The starting design is an antibody Fv whose heavy chain sits on a helix and adjoining loop of a bacterial ABM domain-containing protein, while its light chain mostly covers a second helical stretch. All structures and binding effects described here are computed, not measured.

Target sequence: MIAVIFEVTLADGGRDGYLQRAARLAEQLGTMDGFVSIERFQSLNRPDRLLSLSFWRDEAALAAWRKLESHRMAQAAGRGGLFADYRLRVAAVLRDYGMHDRHQAPPDSLEAHSA

Starting design: VH: QVQLQQSGPGLVKPSGTLSLTCAVSGAPINEYALWSWVRQSPGRGLEWIGGIFASGSTYYSPSLKSRVTMSVDQPKNQFSLHLTSVTAADTAVYYCARLGPNRSYWGQGTLVTVSS VL: DIQLTQSPSSLSVSVGDRVTITCRASQAVGYYLAWYQQKPGKAPKLLLYAADFLASGVPSRFSGSGSGTDFTLTISSLQPEDFATYYCQHFDSLRFFGGGTKVEIK

Numbering is sequential along each chain. Heavy F53 and Y59 meet target E27, and heavy P101, N102 and R103 follow target T31 to D33. Light aromatics cover target A64, K67 and L68, while light D52 and D92 form salt bridges with target K67 and R72, respectively. Each mutant is compared with the template, the best design so far, and is set aside unless it improves on it.

Light A50L + D52H is predicted to be a large loss for binding. In the template, A50 rests against target L68 and D52 pairs with target K67; the mutant has no reliable pose. Leucine may crowd a close contact, and histidine gives up the negative charge that suits lysine.

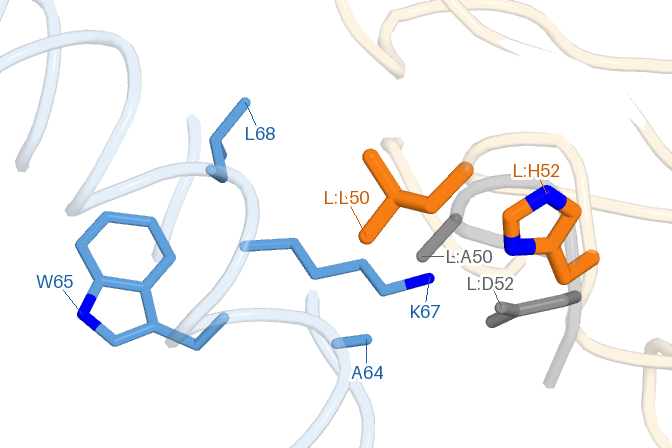
Light A50L + D52H near target K67 and L68, with old side chains gray, new ones orange and target residues blue. Throughout, dashed lines are the polar contacts of just the one model drawn; some don't hold up in repeat predictions, and the text doesn't count them.

Heavy Y32N + light R95L ranks as a clear winner, with a large predicted gain. Asparagine keeps the tyrosine's contact with target G30, and its amide adds a hydrogen bond to the backbone of target A26. Light F91 shifts from target L68 to T31, and heavy P101 picks up L68. Neither residue at light 95 touches the target steadily, although an indirect effect is possible. Both substitutions enter the template.

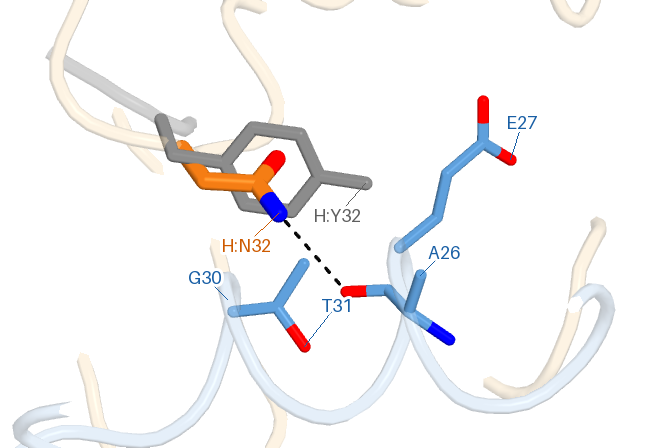
Heavy Y32N beside target A26, E27 and G30.

The light Y31W + D52Y mutant should bind far less tightly than the template. Both original residues engage target K67, one by packing and one by charge, and their replacements yield no dependable pose. Extra aromatic bulk is probably a poor substitute for the salt bridge.

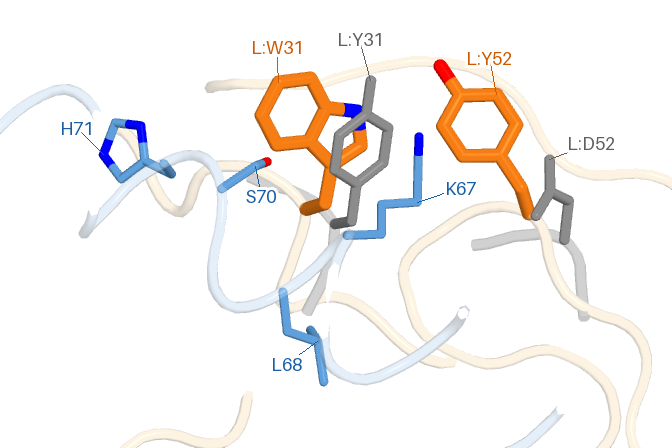
Light Y31W + D52Y near target K67, L68 and H71.

The model suggests that heavy F53Y + Y59F leaves recognition about the same. Y53 lies against target E27 and T31 as phenylalanine did. F59, lacking a hydroxyl, loses the hydrogen bond to E27, so that bond appears dispensable in this pairing.

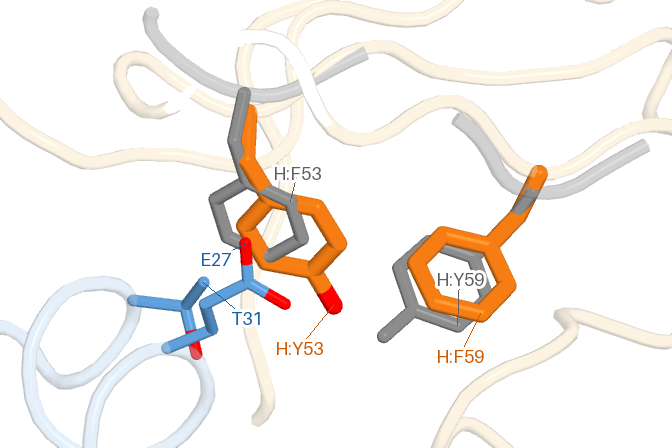
Heavy F53Y + Y59F beside target E27 and T31.

Heavy G100E + light Y49L amounts to a large loss in predicted binding. G100 only grazes target T31, Y49 covers target A64, and the mutant cannot be placed with confidence. The new charge, the missing ring or both could be responsible.

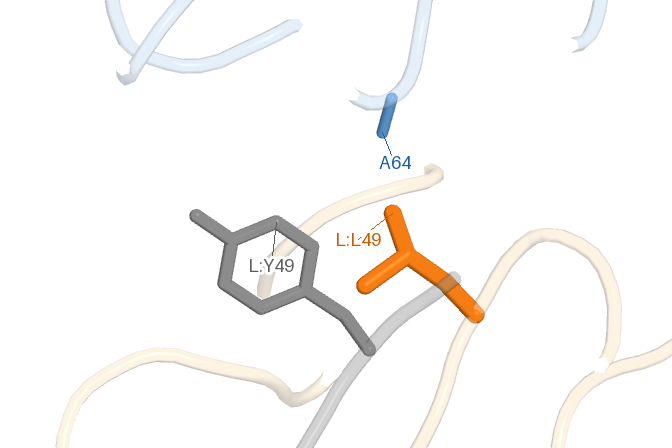
Light Y49L beside target A64.

Heavy L99M + G100E also comes out far behind in predicted binding. Both original residues merely brush target T31, and with no trustworthy new pose, contacts explain little. The recurrence of G100E suggests that a carboxylate is unwelcome here.

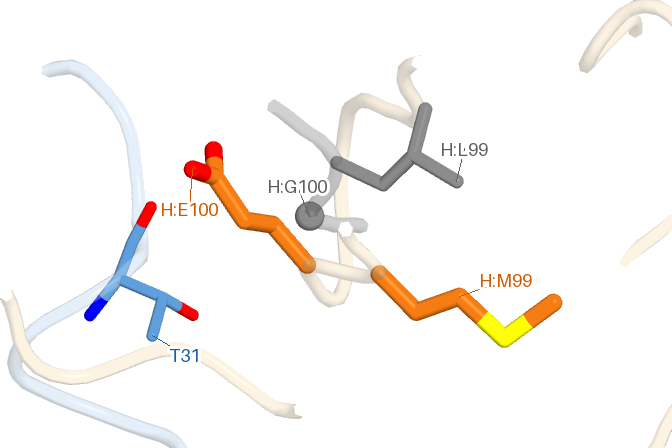
Heavy L99M + G100E near target T31.

The heavy G100R + light F53Q mutant is expected to bind much more weakly. Glutamine replaces a ring lying across target A63, A64 and K67, arginine brings a charge near target T31, and no convincing pose results. Heavy 100 may tolerate neither sign of charge, though the lost nonpolar surface could also account for the outcome.

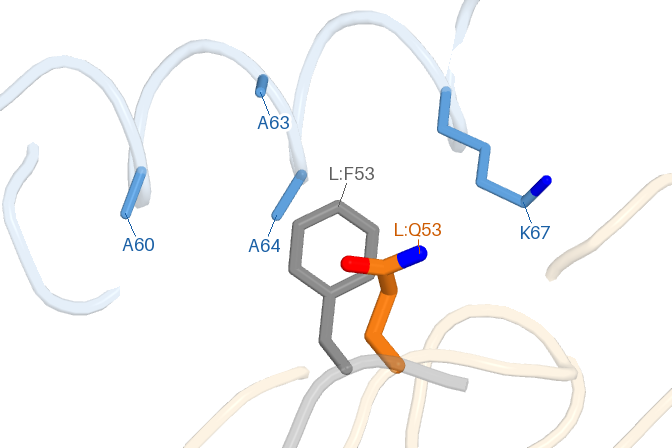
Light F53Q near target A63, A64 and K67.

In the model, heavy N32Y + light Y31F has little effect on recognition. Light F31 still lies against target K67. The restored heavy tyrosine touches target G30 but loses the bond to target A26. Unless Y31F compensates, that bond is worth little, and light R95L may have contributed to the earlier gain.

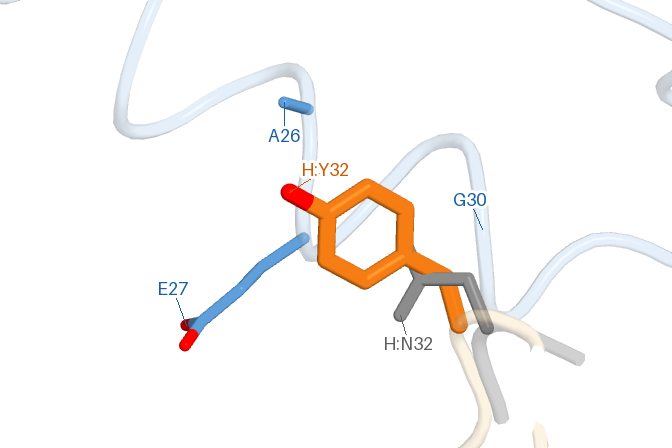
Heavy N32Y beside target A26, E27 and G30.

Heavy S55A + light Y32I is predicted to make essentially no difference to binding. Alanine gives up a marginal contact with target E27. Isoleucine keeps the packing on target L68 without the hydrogen bond to target E69, implying that nonpolar contact is the more useful role of light 32.

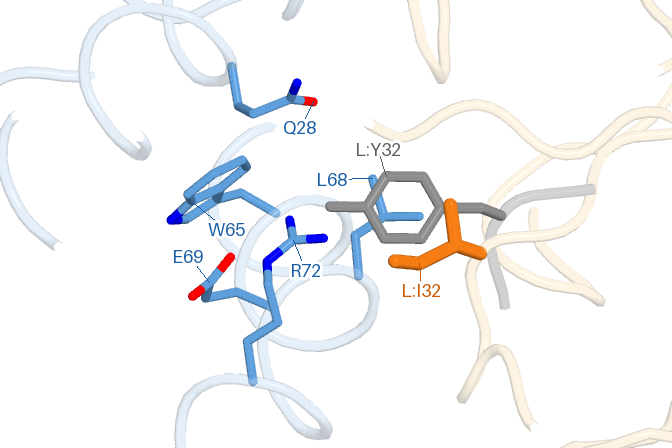
Light Y32I near target L68, E69 and R72.

Light Y49R + A50I fares far worse for predicted binding. In the template, Y49 covers target A64, while A50 touches target L68 and bonds through its backbone to target K67. The mutant finds no reliable pose. Like leucine, isoleucine may be too large for this close approach, and arginine could be repelled by K67.

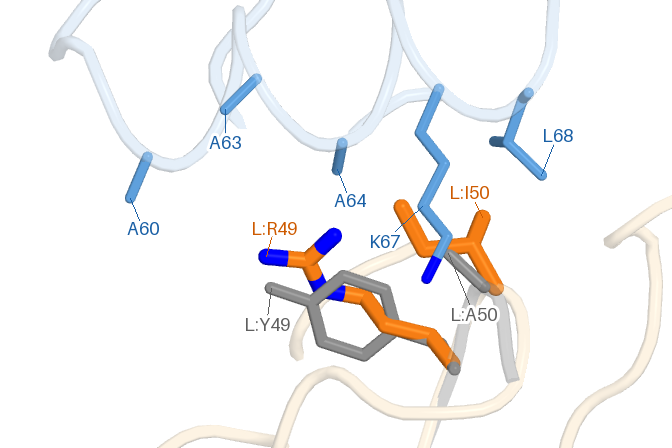
Light Y49R + A50I laid onto the template's pose, near target A64, K67 and L68.

The heavy L99I + N102M mutant should bind much less tightly. L99 hardly reaches target T31, but N102 fits against target M32 and D33 and hydrogen-bonds to the D33 backbone. Methionine's side chain cannot supply that bond, a plausible reason why no dependable pose emerges.

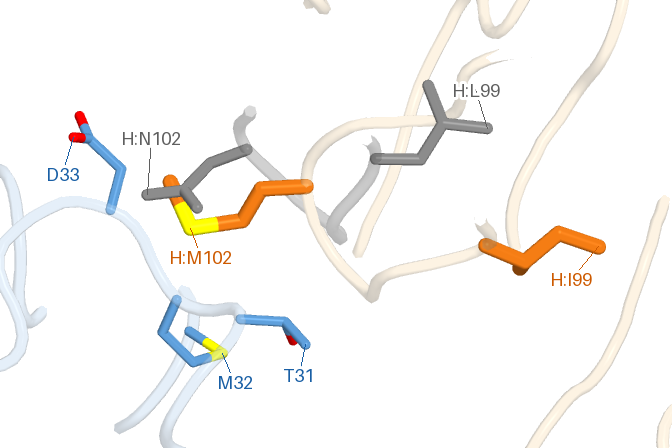
Heavy L99I + N102M near target T31, M32 and D33.

The model indicates that heavy F53P + light D92L hinders recognition. Proline loses the ring's packing on target E27 and T31. Leucine holds target Q28 through its own backbone but forfeits the salt bridge to target R72. New hydrogen bonds, from heavy A33 to target G30 and light Y32 to target Q28, apparently do not repay these losses.

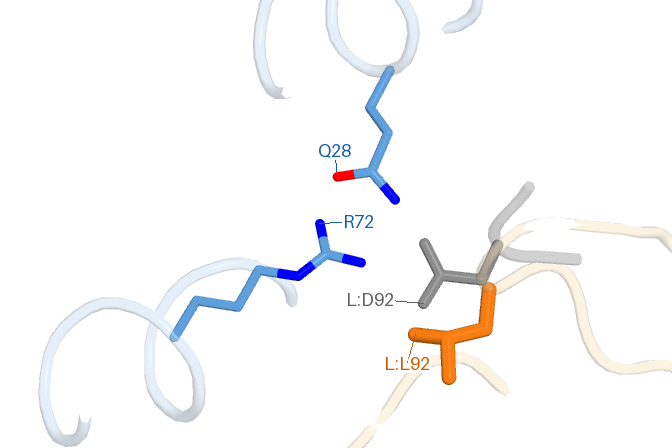
Light D92L beside target Q28 and R72.

Heavy A33G + G100M is a predicted gain for binding. G33 forms a backbone-to-backbone hydrogen bond with target G30, which alanine only grazed. M100 packs against target T31 and D33, where glycine offered almost nothing, so this position can take a long, uncharged side chain. Heavy N32 also gains bonds to the backbone of target M32 and F35, perhaps because glycine lets its loop settle closer. Both substitutions join the template.

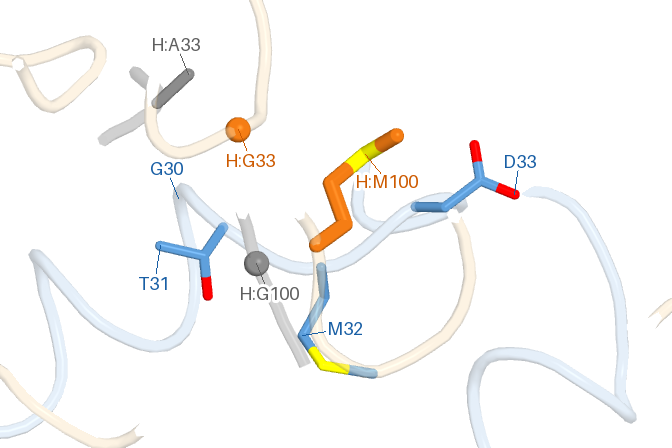
Heavy A33G + G100M beside target G30, T31, M32 and D33.

Heavy N32Y + M100G loses to the new template in predicted binding. Tyrosine drops the bonds to the target M32 and F35 backbone and scarcely meets target G30, while glycine gives up the packing on target T31 and D33. Heavy G33 alone evidently does not preserve the advantage, though the two reversions cannot be weighed separately.

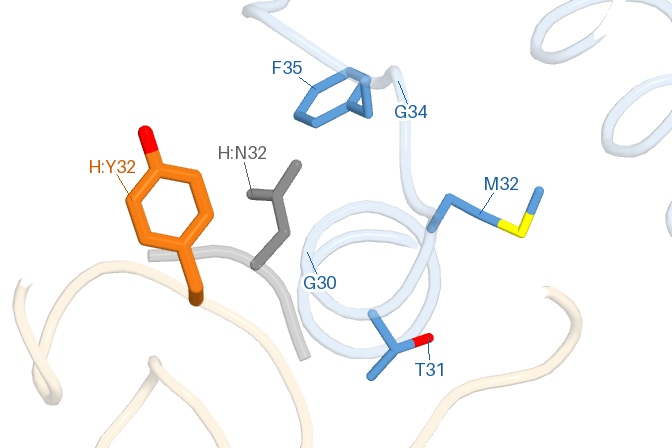
Heavy N32Y near target G30, M32 and F35.

The heavy A54R + light F53L mutant is expected to bind more tightly. Alanine barely reaches target G30, whereas the long arginine packs against both G30 and target F35. Leucine keeps a nonpolar contact with target A64 while releasing A63 and K67. The added reach may outweigh the smaller light-chain footprint, and both substitutions are carried into the template.

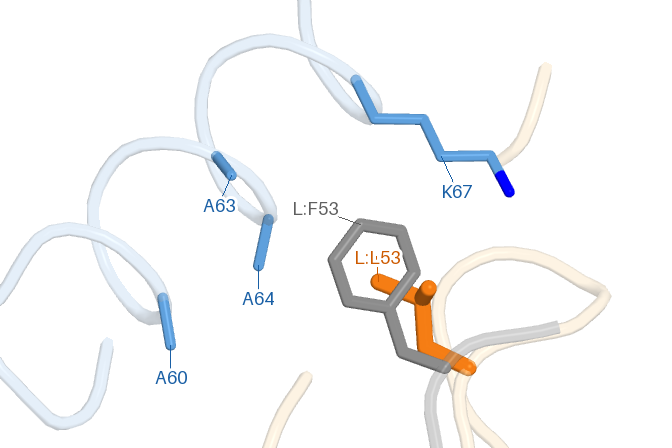
Light F53L near target A63, A64 and K67.

According to the model, heavy F53T + light F91E impairs recognition. Threonine trades packing on target E27 and T31 for a hydrogen bond to E27, and glutamate largely loses the contact with T31. Heavy S55 gains a bond to E27, but heavy S57 and Y59 lose theirs, as does light Y32 with target E69. Target T31 seems to prefer nonpolar neighbours.

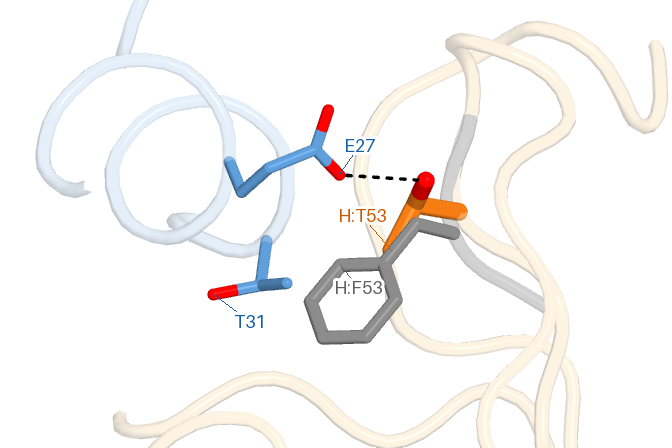
Heavy F53T beside target E27 and T31.

Heavy R54K + R103Y is a loss for predicted binding. Y103 still packs on target D33, though without a complementary charge. K54 keeps its charge but leaves target F35 and only brushes G30, suggesting that arginine's reach and flat guanidinium group matter there.

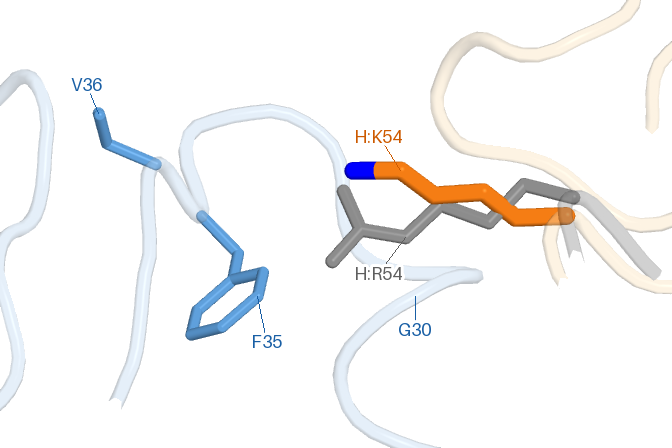
Heavy R54K near target G30, F35 and V36.

Heavy S57K + N102H ranks far below the template in predicted binding. Despite its favorable charge, lysine hardly contacts target E27, to which serine was hydrogen-bonded. Histidine still touches target D33 but loses the backbone bond and the packing on target M32. Heavy R103 also leaves D33, and light A50 loses its bond to target K67. Together with the methionine mutant, this points to a preference for asparagine's compact amide at heavy 102.

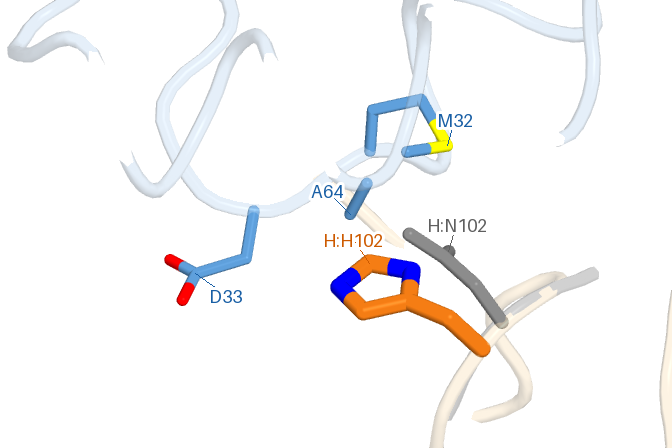
Heavy N102H near target M32, D33 and A64, with the old binder laid onto the new pose.

The best design carries heavy Y32N + A33G + A54R + G100M and light F53L + R95L. It is predicted to bind far better than the start, with a confidently modelled interface.

Final design: VH: QVQLQQSGPGLVKPSGTLSLTCAVSGAPINENGLWSWVRQSPGRGLEWIGGIFRSGSTYYSPSLKSRVTMSVDQPKNQFSLHLTSVTAADTAVYYCARLMPNRSYWGQGTLVTVSS VL: DIQLTQSPSSLSVSVGDRVTITCRASQAVGYYLAWYQQKPGKAPKLLLYAADLLASGVPSRFSGSGSGTDFTLTISSLQPEDFATYYCQHFDSLLFFGGGTKVEIK

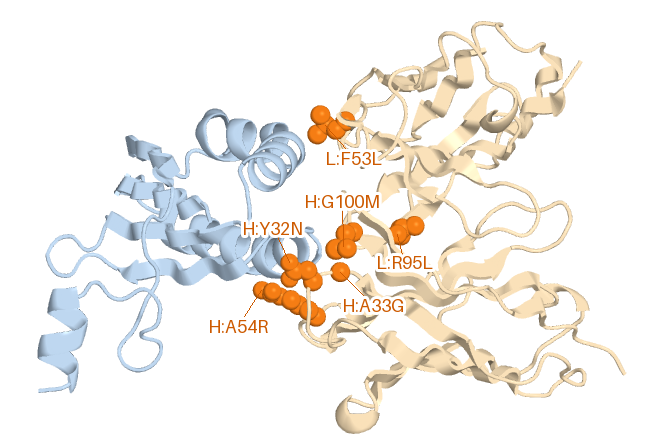
The final complex, with the target pale blue, the binder pale orange and side chains that differ from the start as orange spheres.

Because substitutions came in pairs, preferences at single positions remain inferences. Along target G30 to F35, the predictions favor backbone hydrogen bonds from heavy N32, G33 and N102, supported by packing from heavy R54, M100, P101 and R103. Around target E27 and T31, they favor aromatic rings at heavy 53 and light 91, with serine retained at heavy 57. On the second helical stretch, they favor a small light 50, nonpolar contacts at light 31, 32, 49 and 53, and aspartates at light 52 and 92 opposite target K67 and R72. The hydroxyls of heavy Y59 and light Y31 and Y32 appear optional. The changes to avoid are charge at heavy 100, bulk at light 50, replacement of heavy N102, loss of the rings beside target T31, and removal of either aspartate.